Target, a PaaI family thioesterase from a Rhodospirillaceae bacterium: MKLKLSDGINAARKSGELQPFIQAVPYFRWLNLRAERLGDELITTMPYQDMLIGNPVLPALHGGVTGALLESAAMISLIGAMEEPILPRIINITVEYLRPGRAEDSFATGIVTKQGRRVANVRAMAWQGDRAKLIATASAHFMMT

Starting binder, a 63-residue minibinder: DIKFDYRAYLAKEPEDGETYNLLVYFVEYKGKKYLFDFLFPGDVSEEEMKKIAEEAIKEYLSQ

Predicted starting complex, target first:
Amino acid sequence: MKLKLSDGINAARKSGELQPFIQAVPYFRWLNLRAERLGDELITTMPYQDMLIGNPVLPALHGGVTGALLESAAMISLIGAMEEPILPRIINITVEYLRPGRAEDSFATGIVTKQGRRVANVRAMAWQGDRAKLIATASAHFMMT
Amino acid sequence: DIKFDYRAYLAKEPEDGETYNLLVYFVEYKGKKYLFDFLFPGDVSEEEMKKIAEEAIKEYLSQ
């Protein structure tokens, strides 16, 4: 039985827990994403899996996988920052790749830079072992209706 | 039949600002999970990217 998106948003509203929402999104489950609050930040973790490697020589993560991590972290952080959580819809996302992702766990967070009534702006960043050496960043816009 | 579940990202090179499209597909076929990642020039439509990507996936899985 799959969790519905509405159930995940209701859990976020009632308890502030994001894991039920994460379990309701198919590609979030595919990536085994977890959300954990560390201080004022909501950190999304993507545990390493062999299937995430796109270039086996380096090795390096698929670029699209790193993109998906950034999109998911942006959305998860946005939901986590809302007083009354609703399901946002992606308008657009642009990814800047800085370093190849290595064959290890990846982390990401989103910072809501503007939360209007209709549109929210989120800046996402991803790293692995060293937070100061980002592997990629993204600029995302979400519809709040 | 194959259920195609994908995400698309606009990627920007930090050095020269060139853009390109990345499509990542999350596919389960005959009980096995696959990830397919595709790179396209920035001026290719999403419709055309999907057509090319999904044909390639079908061909790969038919082996």
């Amino acid at each position: 039985m799959k969790l519905k998106l509405s159930d995940g948003i209701n859990a976020a509203r009632k308890s502030g827990e994001l894991q039920p929402f994460i379990q309701a999104v198919p590609y979030f489950r595919w990536l085994n994403l977890r959300a954990e609050r560390l201080g004022d930040e909501l950190i999304t973790t993507m545990p390493y899996q062999d299937m995430l490697i796109g270039n086996p020589v380096l090795p390096a993560l698929h670029g699209g996988v790193t993109g998906a991590l950034l999109e998911s972290a942006a959305m998860i952080s946005l939901i986590g920052a809302m007083e009354e959580p609703i399901l946002p819809r992606i308008i657009n996302i642009t990814v800047e790749y800085l370093r190849p992702g290595r064959a290890e766990d990846s982390f990401a967070t989103g910072i809501v830079t503007k939360q209007g009534r209709r549109v929210a702006n989120v800046r996402a960043m991803a790293w692995q072992g060293d937070r100061a050496k980002l592997i990629a960043t993204a600029s995302a816009h979400f519809m709040m209706t | 039949d194959i259920k195609f579940d994908y995400r698309a990202y606009l990627a920007k090179e930090p050095e020269d600002g060139e853009t390109y499209n990345l499509l990542v597909y999350f596919v389960e076929y005959k009980g096995k999970k696959y990830l397919f990642d595709f790179l396209f020039p920035g001026d290719v439509s999403e419709e055309e990217m999907k057509k090319i990507a999904e044909e390639a996936i079908k061909e790969y899985l038919s082996q």

The site comprised a helical surface of the target, including Y27, W30, L31, M51, L52 and much of G63 to E71, beside a strand running through I93 to Y97. The binder's first strand paired with that target strand, while its second and third lay across the helices. Nothing was measured: all structures and effects on binding were computed. Each candidate was built on, and compared with, the incumbent, the best design up to that point.

## Candidate 1: L35V

With L35V introduced, the predicted affinity rose. On the binder's third strand, leucine had touched target M51, L52, H62 and V65; valine exchanged L52 for W30. Binder L10 also gained a backbone hydrogen bond with target I93. The shorter, strand-favoring side chain may have let the sheet settle better. The swap was kept.

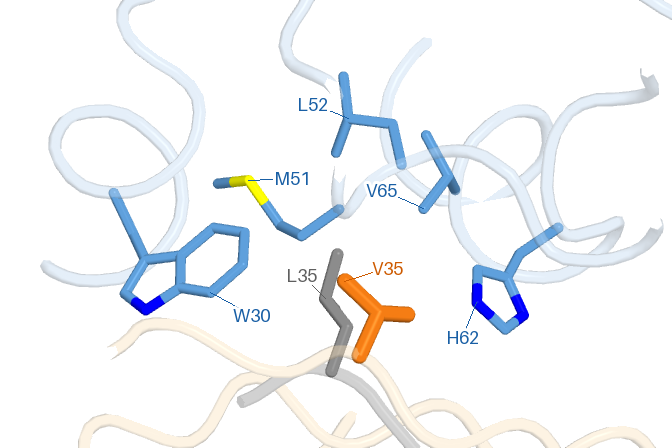
L35V beside target W30, M51, L52, H62 and V65, with the old side chain gray, the new one orange and target residues blue. Dashes in these pictures mark polar contacts in a single prediction; only those that persist from model to model count as bonds in the text.

## Candidate 2: L10F and V24S

For L10F with V24S, the model expected binding to fall sharply. Both positions kept their contacts, 10 along the target strand and 24 against target G64, but binder F26 lost target Y27 and L31. That disturbed hydrophobic contact may explain the decline, though neither swap could be singled out.

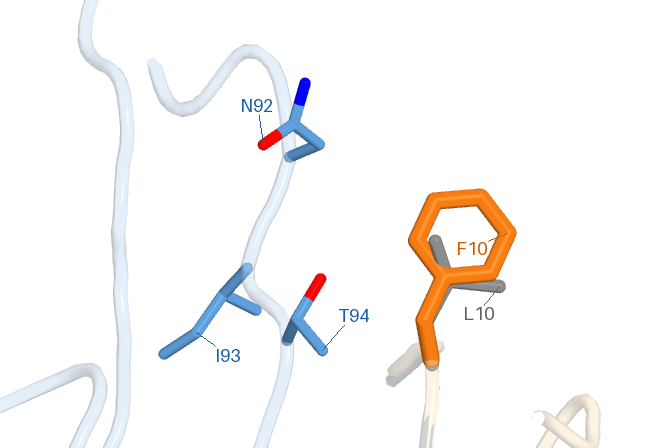
L10F near target N92, I93 and T94.

## Candidate 3: F26T

The predicted effect of F26T was severely detrimental. Phenylalanine, on the binder's second strand, had rested against target Y27, W30, L31 and A68. With threonine, the binder could not be placed reliably. A small polar side chain probably could not fill this hydrophobic patch.

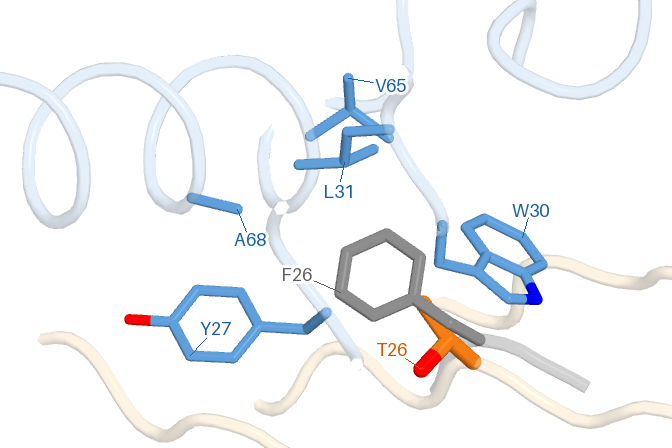
F26T amid target Y27, W30, L31, V65 and A68.

## Candidate 4: L10Y and F26W

Given L10Y and F26W, the model expected greatly diminished binding. Binder Y10 kept its backbone pairing and added target N92. Binder W26 exchanged target A68 for V65, while binder V35 lost W30 and V65. The larger ring may have crowded its neighbor, but the swaps were not separated.

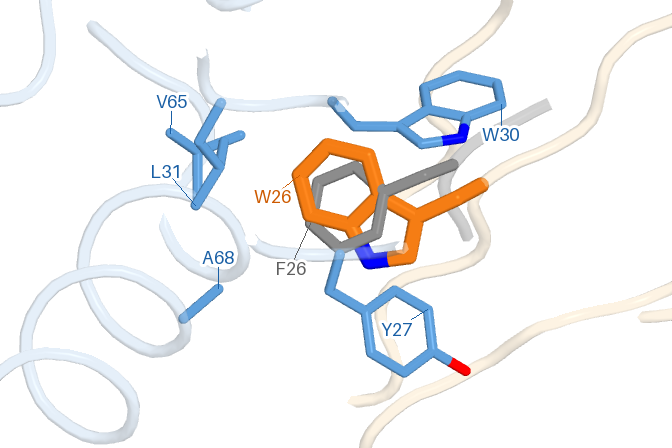
F26W amid target Y27, W30, L31, V65 and A68.

## Candidate 5: Y9M

The prediction for Y9M was favorable. Tyrosine, on the binder's first strand, had touched target G67, A68, E71, I93 and V95, hydrogen-bonding to E71 and the A68 backbone. Methionine touched only G64 and G67. The contacts did not explain the gain, although a flexible chain might suit the surface these glycines leave exposed. The swap was carried forward.

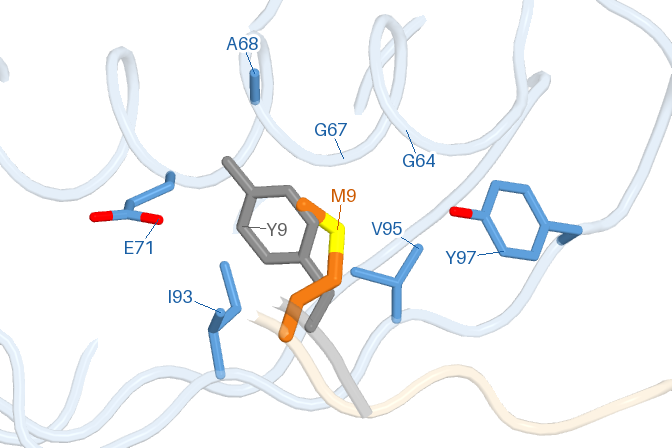
Y9M with target G64, G67, A68, E71, I93, V95 and Y97.

## Candidate 6: K12R

The binder was altered by K12R, and its modelled grip stayed about as it was. Arginine preserved the backbone hydrogen bond with target V95 and the contact with E96, but not lysine's salt bridge to E96. That bridge apparently mattered little. Lysine was retained.

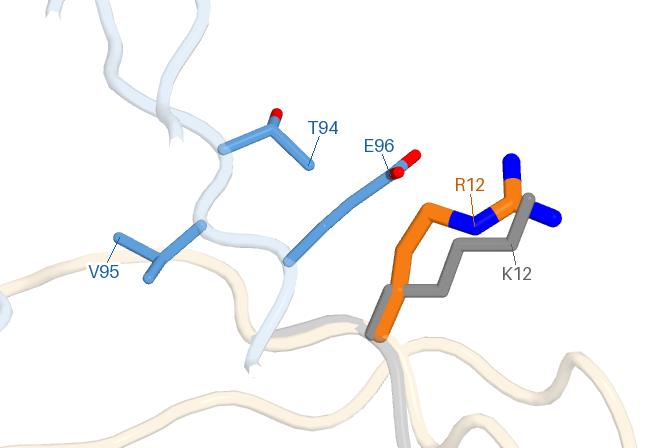
K12R beside target T94, V95 and E96.

## Candidate 7: E28N

With E28N introduced, the predicted affinity held steady. On the binder's second strand, glutamate had only grazed target W30, whereas asparagine hydrogen-bonded to it. At the interface rim, such a bond may simply replace one to water. The swap was not adopted.

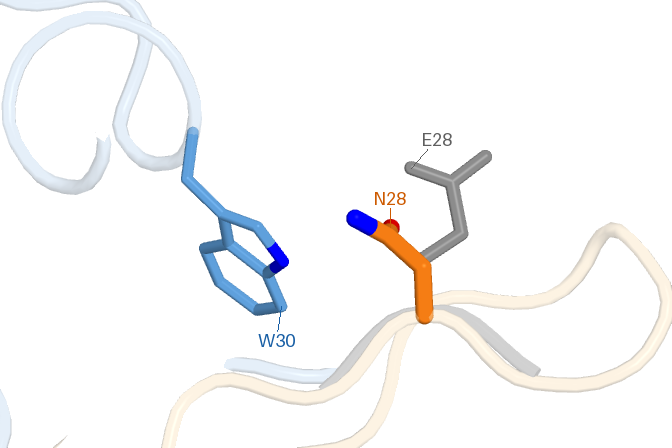
E28N beside target W30.

## Candidate 8: D5I and V27I

For D5I with V27I, the model expected binding to rise. Binder D5 had skimmed target P26 and Y27; isoleucine settled against Y27, plausibly a better partner for an aromatic ring. Binder position 27 went from a glancing contact with target W30 to a backbone hydrogen bond with it. Either swap could have been responsible, and both entered the incumbent.

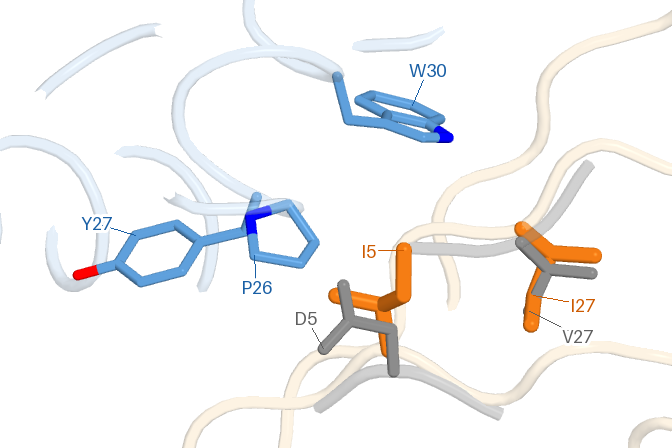
D5I and V27I near target P26, Y27 and W30.

## Candidate 9: K12V and I27V

The computed effect of K12V with I27V was roughly neutral. Binder position 12 traded its backbone bond with target V95 for contact with Y97, and position 27 lost its bond to target W30. Binder R7 left target Y27 and E71, while binder Y6 reached Y27 and A68. Gains and losses in a rearranged first strand may have balanced. Neither swap was kept.

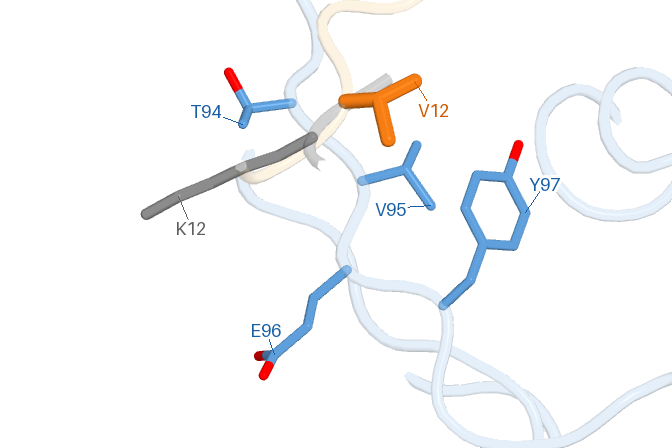
K12V beside target T94, V95, E96 and Y97.

## Candidate 10: F26Y

Given F26Y, the model expected much weaker binding. The ring still met target Y27, W30 and L31 but lost A68. Binder K33 also lost a hydrogen bond to target Q49, and binder V35 lost L52. The added hydroxyl probably fitted poorly in this tight, nonpolar space.

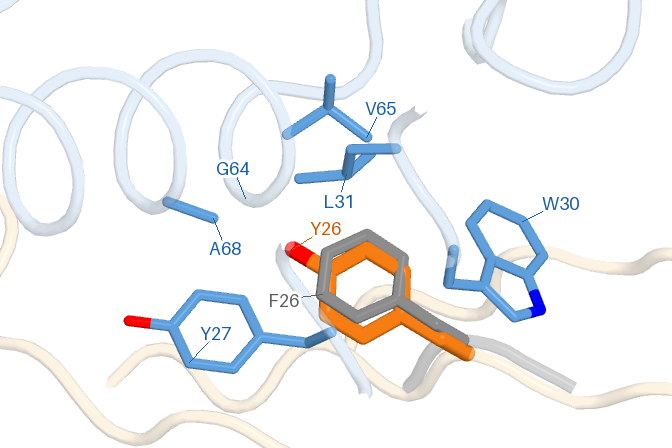
F26Y amid target Y27, W30, L31, G64, V65 and A68.

## Candidate 11: Y34F

The prediction for Y34F showed essentially no effect. Either ring, on the binder's third strand, only brushed target W30 and M51, so the hydroxyl seemed to contribute little. The incumbent stood.

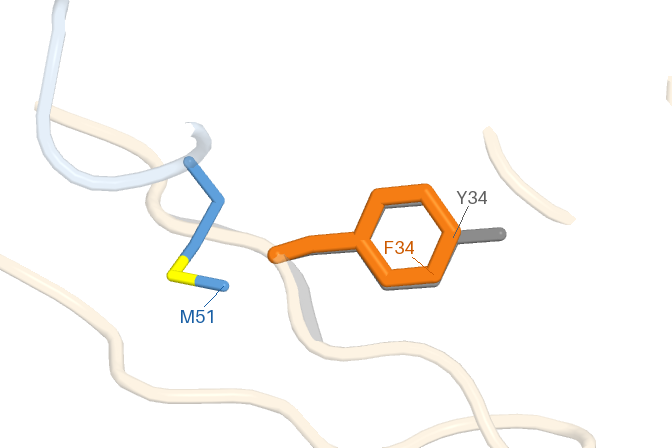
Y34F near target M51.

## Candidate 12: K12R and V35L

The binder was altered by K12R and V35L, and its modelled grip loosened. Binder R12 added contact with target E96, while L35 lost target M51 and L52. Because K12R alone had been neutral and L35V favorable, the return to leucine was the likelier cause.

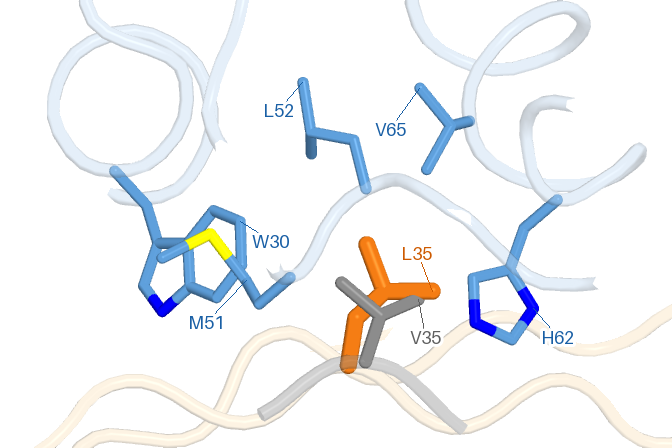
V35L amid target W30, M51, L52, H62 and V65.

## Candidate 13: K12P

With K12P introduced, the predicted affinity fell steeply. Proline touched target T94 but lost the backbone bond with V95. Candidate 9 had tolerated losing that bond, so the larger cost probably came from proline's rigid ring distorting the binder's pairing strand.

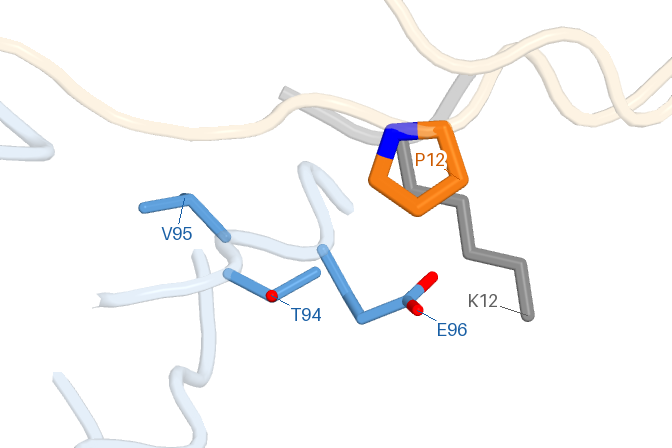
K12P beside target T94, V95 and E96.

## Candidate 14: L10Y and K12L

For L10Y with K12L, the model expected binding to hold. Both positions lost their backbone pairing. Binder Y10 took up the contacts once made by Y9, including hydrogen bonds to target A68 and E71, and L12 met target Y97. Binder Y6 replaced R7 at target Y27 and E71. The strand appeared to have slipped by a residue into a comparable arrangement. The pair was not adopted.

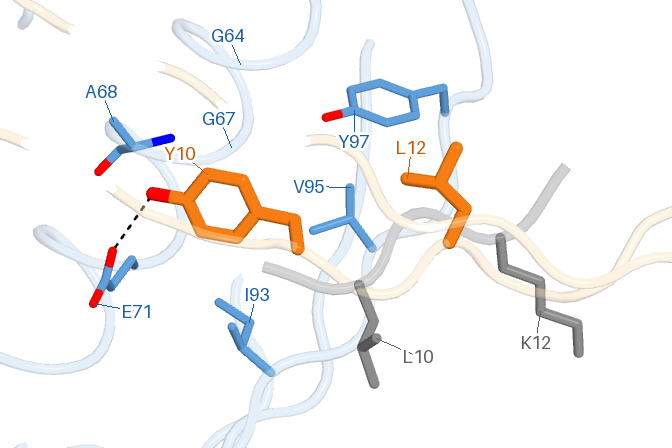
L10Y and K12L with target G64, G67, A68, E71, I93, V95 and Y97.

## Candidate 15: V24L and F26L

The predicted effect of V24L with F26L was detrimental. Binder L24 added target V65 to its contact with G64, but L26 lost target Y27 and A68, keeping W30 and L31. Leucine may have underfilled the space left by the ring, though its effect was not isolated.

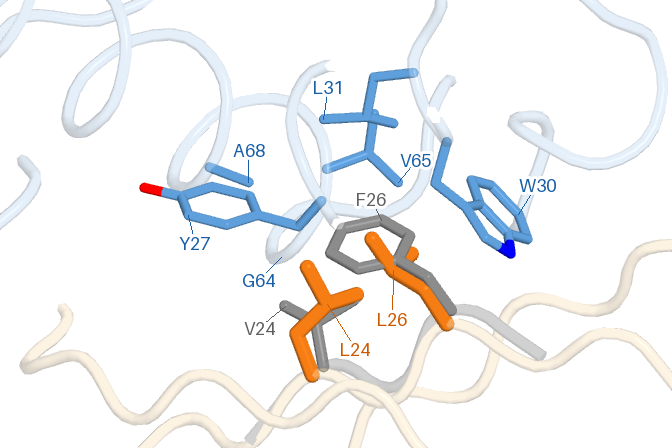
V24L and F26L amid target Y27, W30, L31, G64, V65 and A68.

## Candidate 16: E59K

Given E59K, the model expected largely unaltered binding. Neither residue, on the binder's helix, made lasting contact with the target, which probably explained why reversing the charge mattered so little. The swap was set aside.

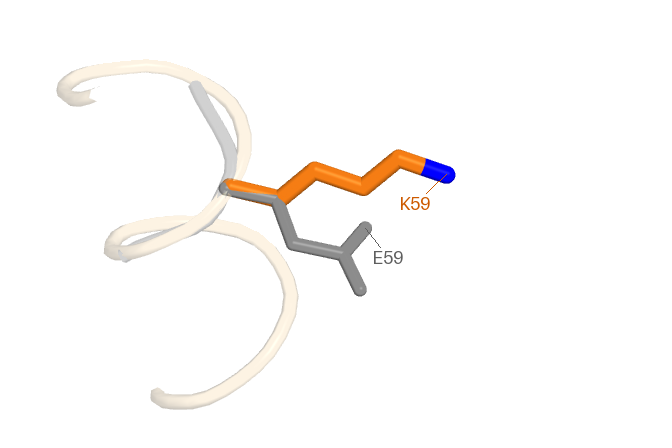
E59K, with no target residue near enough to be drawn.

## Candidate 17: R7H

The prediction for R7H was strongly unfavorable. Arginine, on the binder's first strand, had lain against target Y27 and formed a salt bridge with E71. Histidine touched both, but offered E71 a hydrogen bond instead. Being shorter and mostly uncharged, it was presumably a poorer partner for the carboxylate.

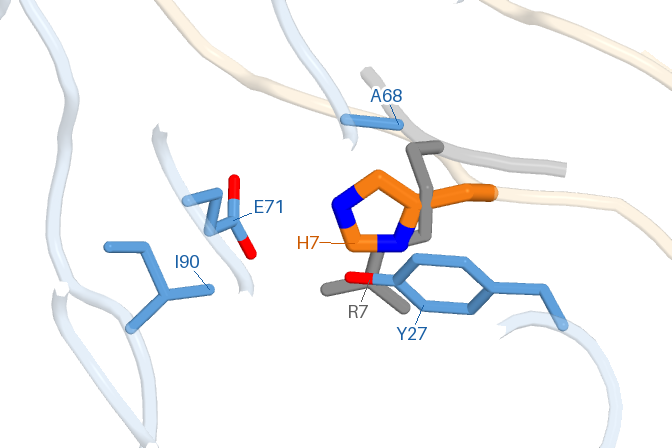
R7H near target Y27, A68, E71 and I90.

## Candidate 18: I27K

The binder was altered by I27K, and its modelled grip loosened greatly. The backbone bond to target W30 disappeared, as did binder K33's hydrogen bonds to target W30 and Q49 and binder M9's contact with G64. Valine had also lacked that backbone bond without such a penalty, so replacing a branched hydrophobic residue with a charged one may have unsettled the sheet more widely.

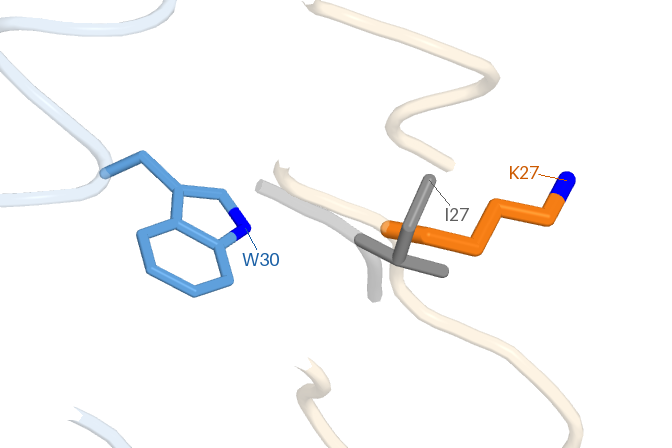
I27K beside target W30.

## Candidate 19: K12D

With K12D introduced, the predicted affinity dropped sharply. Lysine's backbone had paired with target V95; with aspartate, no trustworthy binding arrangement emerged. Aspartate is a poor strand former and would lie near target E96, so weaker pairing and charge repulsion were both plausible causes.

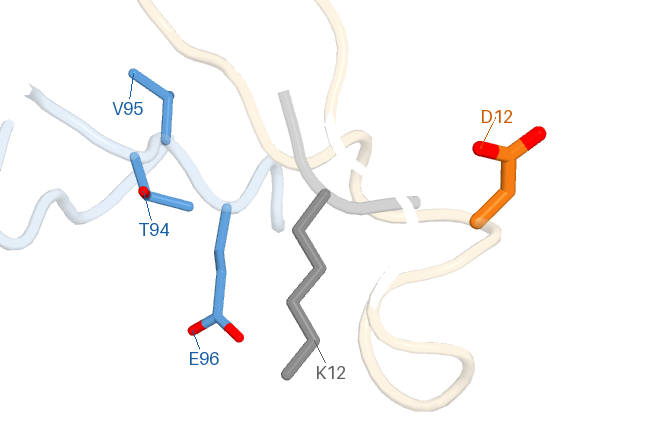
K12D, laid onto the incumbent's pose, beside target T94, V95 and E96.

## Final design

The best design was candidate 8, carrying D5I, Y9M, V27I and L35V: DIKFIYRAMLAKEPEDGETYNLLVYFIEYKGKKYVFDFLFPGDVSEEEMKKIAEEAIKEYLSQ

Its interface was modelled with confidence, and its predicted binding was far better than that of the starting binder.

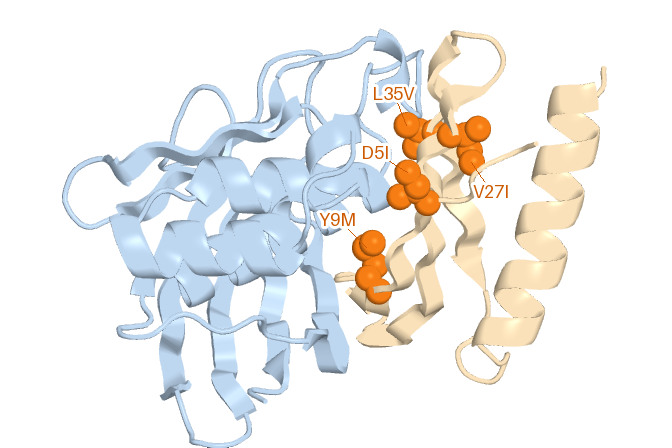
The final complex, with the target pale blue, the binder pale orange and side chains that differ from the start as orange spheres.

The predictions favored a binder sheet that paired with target I93 and V95 through the backbones of positions 10 and 12 while covering the hydrophobic helical surface. Phenylalanine at binder position 26 appeared central, meeting target Y27, W30, L31 and A68; every candidate replacing it fared worse. Also favored were arginine over histidine at 7, opposite target E71; methionine over tyrosine at 9, against the target glycines; valine over leucine at 35; and isoleucines at 5 and 27, adopted together. Binder K33 and D37 supplied hydrogen bonds to the target backbone but were never varied.

Swaps at binder positions 28, 34 and 59 made little predicted difference. The predictions argued against a polar or resized side chain at 26, lysine at 27, and proline or aspartate at 12, where the binder's strand ran beside target V95 and E96.